Mutating a nanobody against an ArsR family transcriptional regulator

Target sequence: MHKIEIVKKDGKKVTYDLTPSAKVAFEAEFKTGWRKRLGELQMESDLWWFAWRLEKDAGKTDLAFGDEYINQYSDVDLVYDSKNG

Starting nanobody sequence: QVQLVESGGGLVQAGGSLRLSCAASGSILGRYNIGWYRQAPGKQRDFLAVINLLFDTKYADSVKGRFTISRDNAKNTAYLQMNSLKVEDTAVYYCAAYRFLSRRPSYWGQGTQVTVSS

Computed backbone of the complex, before any changes:
Amino acid sequence: MHKIEIVKKDGKKVTYDLTPSAKVAFEAEFKTGWRKRLGELQMESDLWWFAWRLEKDAGKTDLAFGDEYINQYSDVDLVYDSKNG
Amino acid sequence: QVQLVESGGGLVQAGGSLRLSCAASGSILGRYNIGWYRQAPGKQRDFLAVINLLFDTKYADSVKGRFTISRDNAKNTAYLQMNSLKVEDTAVYYCAAYRFLSRRPSYWGQGTQVTVSS
């Protein structure tokens, strides 16, 4: 399954499953298929949007999406865990 | 450190087919886009195909319709199916890996020779 990996400023990593709820919310926000947009454009801002939404859904942030949220971290990445999928 | 090993190269007659494999070390293919490139003697290394983490694919015009890239993340392996081979396909074939957001390969295999005879 696809996951979002965020890297904290101390180098430690946090990983979130790319949930159905986050995918649907992304499609509502950007008015296009999440797989099509992310796969074709490979935009860093889309990965940050998913990271933010997943953390919002998990109760880990009250911040709006934007620089204040993103600047808490040093990096974001897309990963695929084939162990379960 | 990513280690990539190509296999499946060899001698084949024009019109024939080969399937190349690219095996990655550990379970790390799930972090990378995978590309195939080739280099004939005295020429630049040419892009052939890429498959990203969302399984989107892109092909160079010279191989579109003849070559098919795929990946099996459970086997930690990527493949290049090469059909309707031509003498001009003779080259060393390399697989390459790069992060989802990256536009350029970060890691390369050692290469496998493909020789197409007439």
């Amino acid at each position: 399954m696809h996951k979002i990996e965020i890297v904290k400023k101390d180098g430690k990593k946090v990983t979130y499953d790319l949930t159905p709820s986050a995918k649907v919310a992304f499609e509502a926000e950007f008015k296009t298929g999440w797989r099509k947009r992310l796969g074709e454009l490979q935009m860093e801002s889309d990965l940050w949007w998913f990271a933010w939404r997943l953390e919002k859904d998990a109760g880990k942030t009250d911040l709006a999406f934007g620089d204040e949220y993103i600047n808490q971290y040093s990096d974001v990445d897309l990963v695929y865990d084939s162990k379960n999928g | 450190q990513v280690q990539l090993v190509e296999s499946g190269g060899g001698l084949v007659q024009a019109g024939g087919s080969l399937r190349l494999s690219c095996a990655a070390s550990g379970s790390i293919l799930g972090r990378y886009n995978i590309g195939w490139y080739r280099q004939a003697p005295g020429k630049q290394r040419d892009f052939l195909a890429v498959i990203n983490l969302l399984f989107d694919t892109k092909y160079a015009d010279s191989v579109k319709g003849r070559f098919t890239i795929s990946r099996d993340n459970a086997k930690n392996t990527a493949y290049l199916q090469m059909n309707s081979l031509k003498v001009e396909d003779t080259a060393v074939y390399y697989c390459a890996a790069y992060r989802f957001l990256s536009r350029r390969p970060s890691y390369w295999g050692q290469g496998t020779q493909v020789t197409v005879s007439s």

The site on the regulator combined a helical stretch around Gly39, the loop carrying Gln42, and neighbouring strands that included Leu78, Val79 and Tyr80. The nanobody, or binder, approached the strands with CDR1, the helix and strand edge with CDR2, and the region around the target's Gln42, Leu47 and Asp77 with CDR3. Residues are numbered sequentially along each chain, not by an antibody scheme.

All structures were computed, and each outcome was inferred from a model's rating of the interface rather than measured. Every variant was made by mutating the incumbent, the best binder so far, and was compared with it.

Variant 1. Asn52Ser in CDR2 and Phe100Trp in CDR3 were together predicted to be damaging. The binder's Asn52 had hydrogen-bonded to the target's Gln42 and Gly39 backbone, whereas the shorter serine made no lasting contact. Tryptophan kept the phenylalanine's target neighbours Leu38, Gln42, Leu47 and Leu78 and added Gly39, but lost a backbone hydrogen bond to Gln42. Either loss could have mattered, and the starting design remained the incumbent.

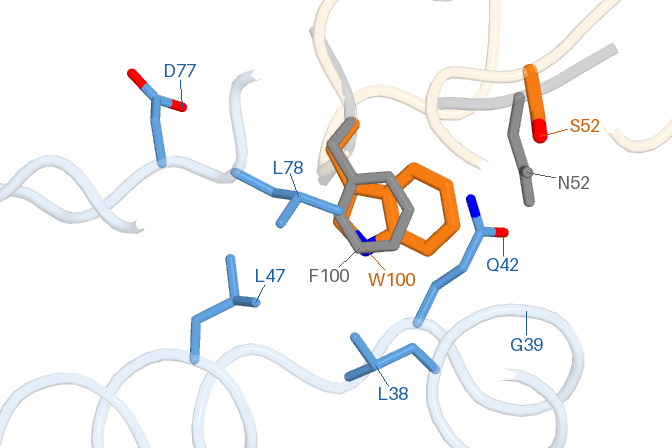
Phe100Trp and Asn52Ser near the target's Leu38, Gly39, Gln42 and Leu47, with old side chains gray, new ones orange and target residues blue. Here and below, any dashes link polar atoms that lie close in one sampled model; the text follows the consensus of the predictions, so the two can differ.

Variant 2. Arg31Ser and Asn33Ser in CDR1, Asp56Phe in CDR2 and Leu101Ile in CDR3 were tolerated as a set, by the model, with no clear gain. Serine at 31 traded a salt bridge with the target's Glu5 for a hydrogen bond to its Tyr80 backbone, while position 33 still only grazed its Gln42. Phenylalanine spread over the target helix, and isoleucine kept the target's Leu47 but lost Glu44. Gains and losses may have cancelled, and the set was not kept.

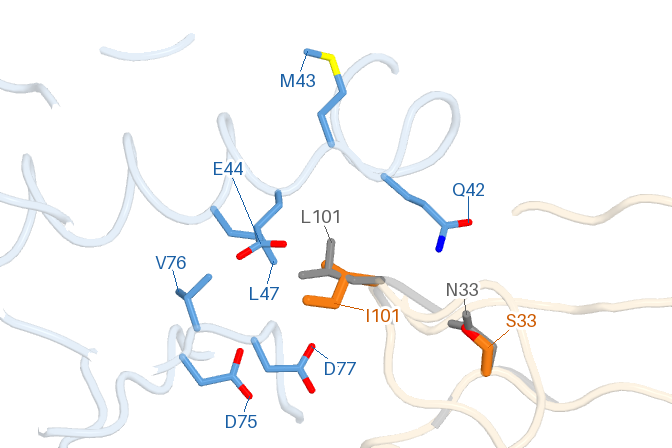
Leu101Ile and Asn33Ser beside the target's Gln42, Glu44 and Leu47.

Variant 3. Gly30Ile in CDR1 underperformed in silico and was dropped. Isoleucine preserved the main-chain hydrogen bond with the target's Tyr80 and added side-chain contact with it. Elsewhere, however, the binder's Asn52 lost its hydrogen bonds to the target's Gly39 and Gln42. A bulky, branched residue may have shifted the neighbouring loop, so that a local gain carried a distant cost.

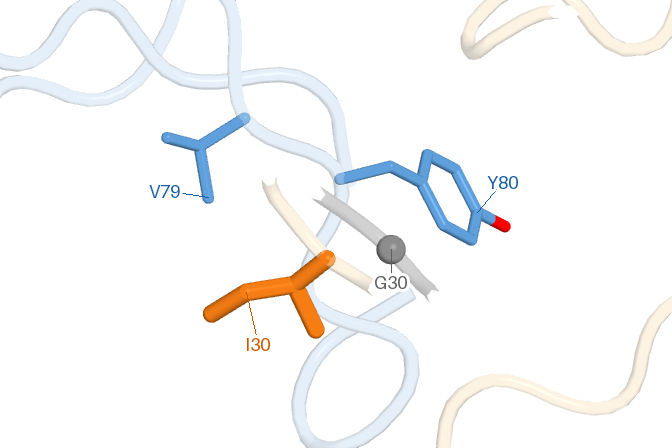
Gly30Ile beside the target's Val79 and Tyr80.

Variant 4. Asp56Phe on its own made the nanobody more likely to bind, by the model, and gave a new incumbent. Aspartate had touched the target's Gly39 while holding a negative charge close to its Glu40. Phenylalanine removed that repulsion and lay across the target's Arg35, Lys36, Gly39 and Glu40. Glycine leaves a flat patch on a helix, and long charged side chains have nonpolar stems, which plausibly suited a ring. The other mutations in variant 2 had apparently masked this benefit.

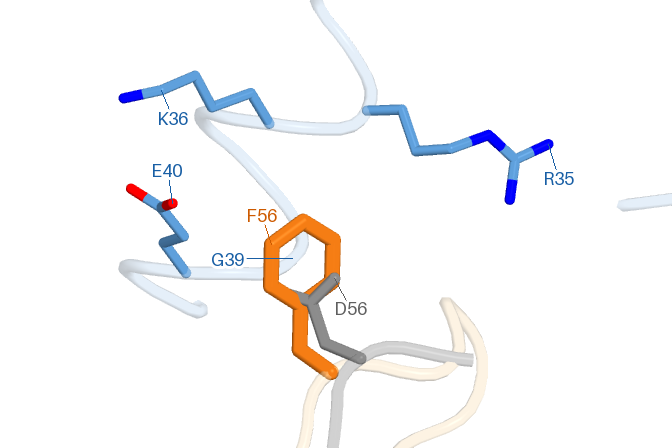
Asp56Phe against the target's Arg35, Lys36, Gly39 and Glu40.

Variant 5. The CDR2 pair Leu53Ile and Phe56His was inferior by the score and was not retained. Isoleucine kept the backbone hydrogen bond to the target's His2 and the contact with Leu78, and also reached Val79. Histidine stayed on the helix but no longer touched the target's Lys36. A smaller, more polar ring may have covered this patch less well, although the branching at 53 could also have contributed.

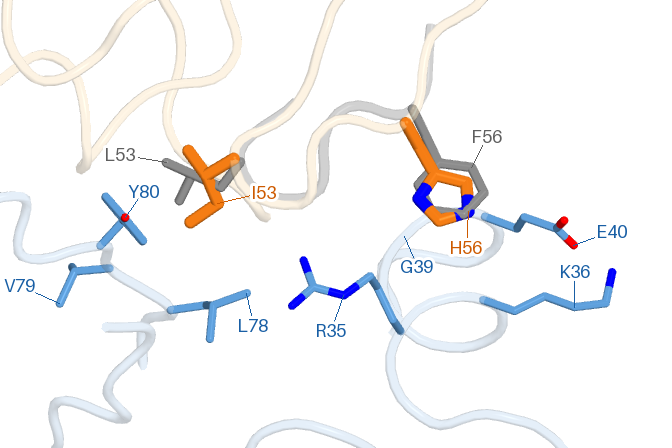
Phe56His and Leu53Ile with the target's Arg35, Lys36, Glu40, Leu78 and Val79.

Variant 6. Gly30Ser, Phe55Trp, Leu101Gly and Arg103Thr, spread over all three CDRs, were jointly predicted to be advantageous, and all entered the incumbent. Serine preserved the main-chain bond with the target's Tyr80, and tryptophan reached that tyrosine where phenylalanine had made no stable contact. Glycine gave up the target's Glu44 and Leu47 but formed a backbone hydrogen bond to Gln42. Position 103 stayed out of contact.

The target's Gln42 also exchanged a hydrogen bond from the binder's Asn52 for one from Asn33. The binder's Phe100 gained the target's Met43 and lost Leu38, while the binder's Leu54 lost the target's Leu78. No single mutation could be credited.

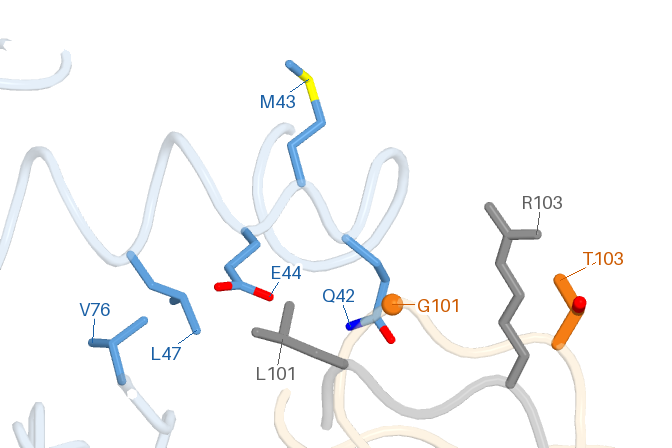
Leu101Gly and Arg103Thr with the target's Gln42, Met43, Glu44 and Leu47.

Variant 7. Asn52Gln was predicted to be very harmful and was rejected. Glutamine retained the hydrogen bond to the target's Gly39 backbone and added one to Gln42, while the binder's Leu54 slipped off Gly39 and regained the target's Leu78. These contacts did not account for so large a decline. Perhaps the extra methylene crowded a space that fitted asparagine.

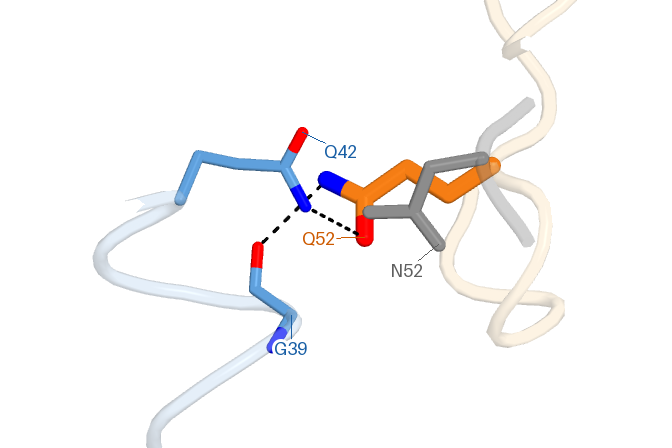
Asn52Gln beside the target's Gly39 and Gln42.

Variant 8. With Leu53Phe, Trp55Tyr, Phe56His and Gly101His, the nanobody was far less likely to bind, by the model, and the incumbent stood. The replaced residues had engaged the target's His2 and Leu78, its Tyr80, its helix and its Gln42, respectively. The model could not place this variant reliably, so its contacts could not be read, nor any one mutation blamed.

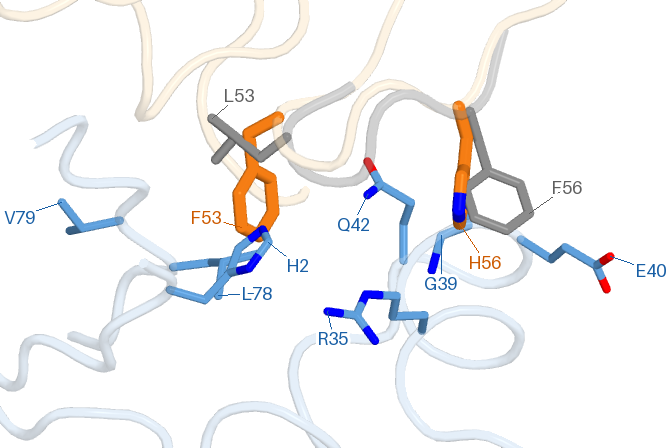
Leu53Phe and Phe56His, overlaid on the earlier design's pose, near the target's His2, Arg35, Glu40 and Leu78.

Variant 9. Tyr98Ile and Ser102Arg in CDR3 outperformed the incumbent in silico, and both were carried forward. Neither position held a persistent target contact before or after, so the contacts left the gain unexplained. An effect on loop shape, or a longer-range attraction between arginine and acidic target residues, was possible but not shown.

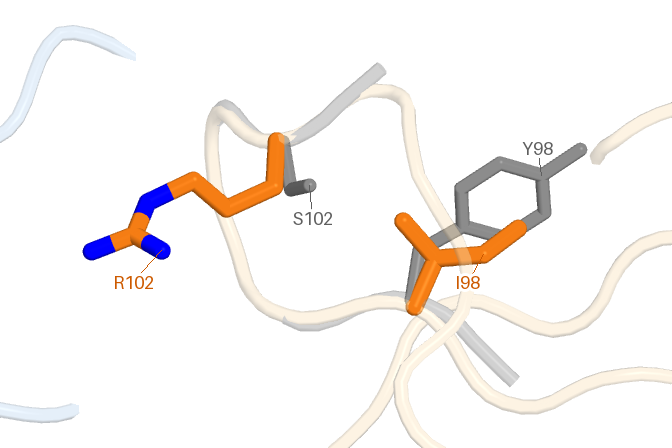
Ser102Arg and Tyr98Ile, with no target residue near enough to be drawn.

Variant 10. Arg31Asn, Asn52Gln, Leu54Phe and Phe100Tyr were predicted to be severely damaging in combination and were discarded. Asparagine at 31 replaced the salt bridge to the target's Glu5 with a hydrogen bond to its Tyr80 backbone, and glutamine kept the contacts of position 52. Phenylalanine at 54 added the target's Leu78, while tyrosine at 100 exchanged Leu78 for Leu38 and bonded to the Met43 backbone.

The binder's Ser30 and Leu53 also lost their backbone hydrogen bonds to the target strands. Because Asn52Gln had already fared so poorly alone, this result said little about the other mutations.

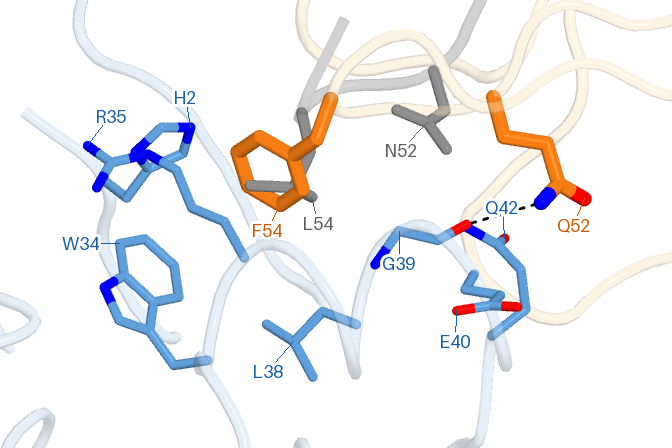
Leu54Phe and Asn52Gln among the target's His2, Trp34, Arg35, Leu38, Gly39 and Gln42.

Variant 11. Ser30Gly, Asn52Thr, Phe56Asp and Thr103Arg gave a design that was inferior by the score, leaving the incumbent in place. Glycine kept the main-chain bond with the target's Tyr80, and arginine remained away from the interface. Threonine only brushed the target's Gly39 and Gln42, without asparagine's hydrogen bond. Aspartate covered less of the helix and again put a negative charge beside the target's Glu40, undoing the gain of variant 4. Positions 52 and 56 were thus the likeliest causes.

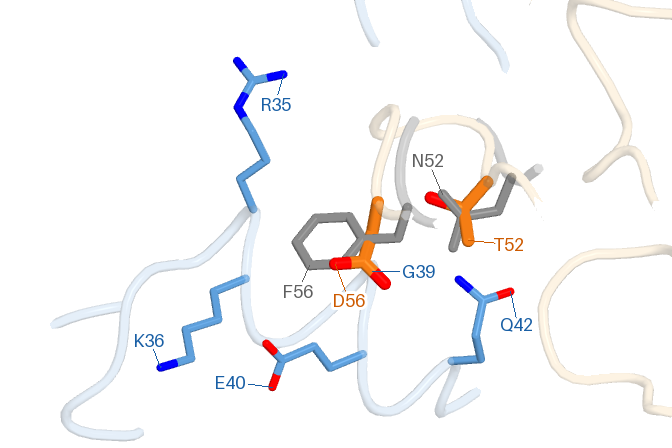
Phe56Asp and Asn52Thr by the target's Arg35, Lys36, Gly39, Glu40 and Gln42.

Variant 12. Ser30Gly, Asn52Thr, Trp55Phe and Phe56Asp underperformed badly in silico and were set aside. Positions 30, 52 and 56 behaved much as in variant 11, but phenylalanine at 55 also lost the target's Tyr80 and only skimmed its Arg35. The steeper decline suggested that tryptophan's reach mattered, although the two variants differed at position 103 as well.

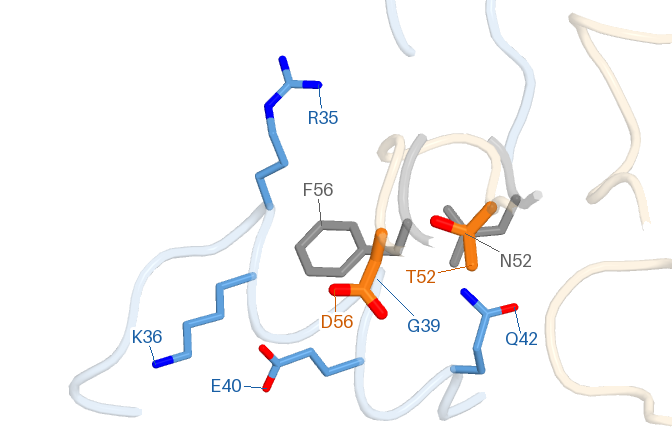
Phe56Asp and Asn52Thr near the target's Arg35, Gly39, Glu40 and Gln42.

Variant 13. Asn52Gln, now in the background containing Ile98 and Arg102, again left the nanobody much less likely to bind, by the model, and was not kept. Glutamine hydrogen-bonded to the target's Gly39 backbone and Gln42, but the binder's Leu54 lost Gly39 and its Phe56 lost the target's Glu40. The longer side chain may have disturbed the seating of CDR2, which an additional hydrogen bond could not repay.

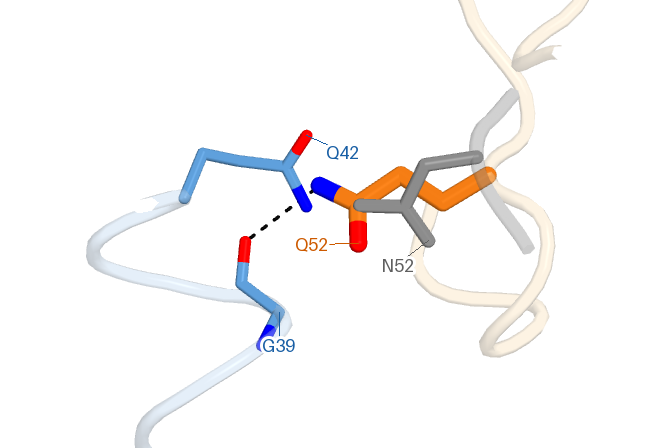
Asn52Gln with the target's Gly39 and Gln42.

Variant 14. For Asn52Thr, Trp55Gly and Phe56Tyr in CDR2, with Ser106Asp in CDR3, the predicted effect was strongly harmful, and none was adopted. Threonine lost the hydrogen bond to the target's Gly39, glycine abandoned its Tyr80, and tyrosine stayed on the helix but missed Arg35. Position 106 touched nothing in either form. The binder's Leu53 also lost its backbone bond to the target's His2, suggesting that much of the CDR2 fit had loosened.

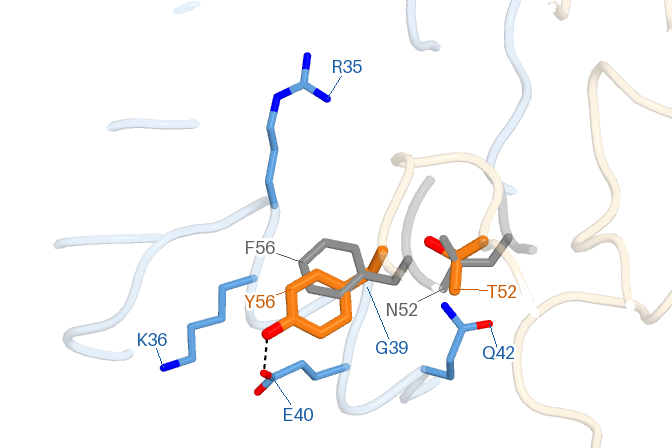
Phe56Tyr and Asn52Thr near the target's Arg35, Lys36, Gly39, Glu40 and Gln42.

Variant 15. Asn52Glu was predicted to be damaging, so asparagine stayed. Glutamate touched the target's Gly39 and hydrogen-bonded to its Gln42, but lost the bond to the Gly39 backbone. A carboxylate cannot donate a hydrogen bond to a backbone carbonyl, which may explain that loss. Donating was evidently not sufficient, however, since glutamine had kept the bond and fared worse.

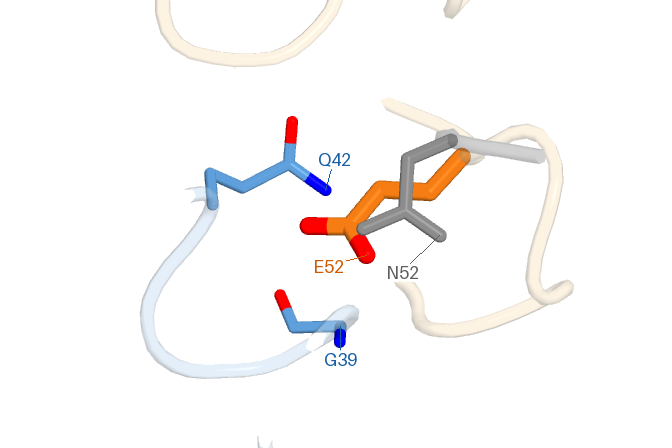
Asn52Glu next to the target's Gly39 and Gln42.

Variant 16. Asn52Thr with Trp55Phe was far inferior by the score and did not displace the incumbent. Threonine again made only glancing contact with the target's Gly39 and Gln42, and phenylalanine did not hold its Tyr80. This pair, also present in variant 12, thus sufficed for a large decline even with the binder's Phe56 intact, although its members were not tested singly in this background.

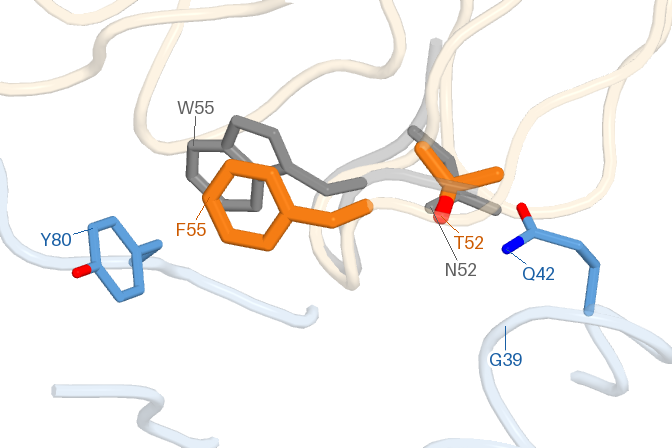
Asn52Thr and Trp55Phe with the target's Gly39, Gln42 and Tyr80.

Variant 17. Arg31Lys was predicted to be harmless but brought no improvement, and arginine was retained. Lysine reproduced the salt bridge with the target's Glu5, the contact with Val79 and the nearness to the like-charged Lys13. Either long, positive side chain appeared to serve.

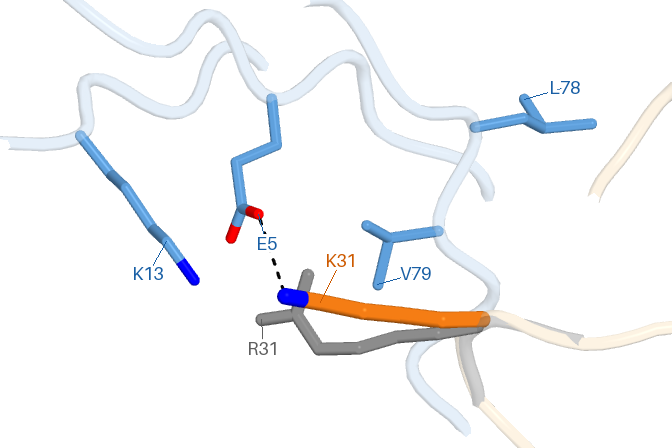
Arg31Lys among the target's Glu5, Lys13 and Val79.

The best design overall was variant 9, which had a confidently modelled interface and was far more likely to bind, by the model, than the starting nanobody. It carried Gly30Ser, Phe55Trp, Asp56Phe, Tyr98Ile, Leu101Gly, Ser102Arg and Arg103Thr.

Final nanobody sequence: QVQLVESGGGLVQAGGSLRLSCAASGSILSRYNIGWYRQAPGKQRDFLAVINLLWFTKYADSVKGRFTISRDNAKNTAYLQMNSLKVEDTAVYYCAAIRFGRTRPSYWGQGTQVTVSS

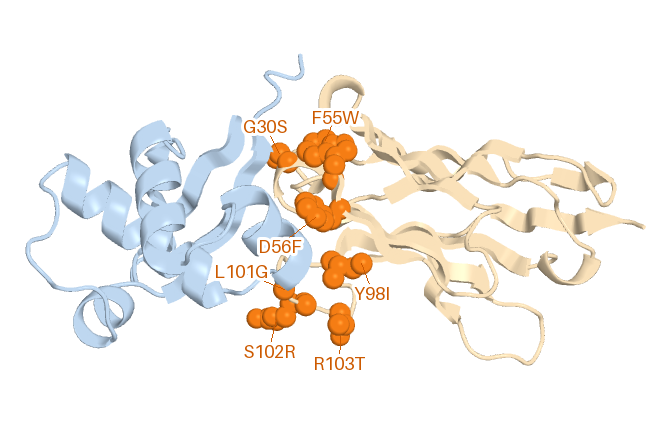
The whole final complex, with the target pale blue, the binder pale orange and side chains that differ from the start shown as orange spheres.

Against this target, the predictions favored a closely fitted CDR2. Binder position 52 did best as asparagine, bonded to the target's Gly39 backbone, and position 56 as phenylalanine, covering the helix from Arg35 to Glu40. Tryptophan at 55, against the target's Tyr80, was favored with less certainty, since it never changed alone. The binder's Leu53 and Leu54 supplied nonpolar contact with the target's strands and helix, respectively.

Around that core, the favored design had a small residue at 30 pairing with the target's Tyr80 backbone and a positive one at 31 facing its Glu5. The binder's Asn33 and Gly101 hydrogen-bonded to the target's Gln42, the binder's Arg99 paired with the target's Asp75 and Asp77, and the binder's Phe100 rested among the target's Gln42, Met43, Leu47 and Leu78, although none of these roles was tested alone. The predictions argued against isoleucine at 30, a negative charge at 56, and every replacement tried at 52, even those that formed new hydrogen bonds.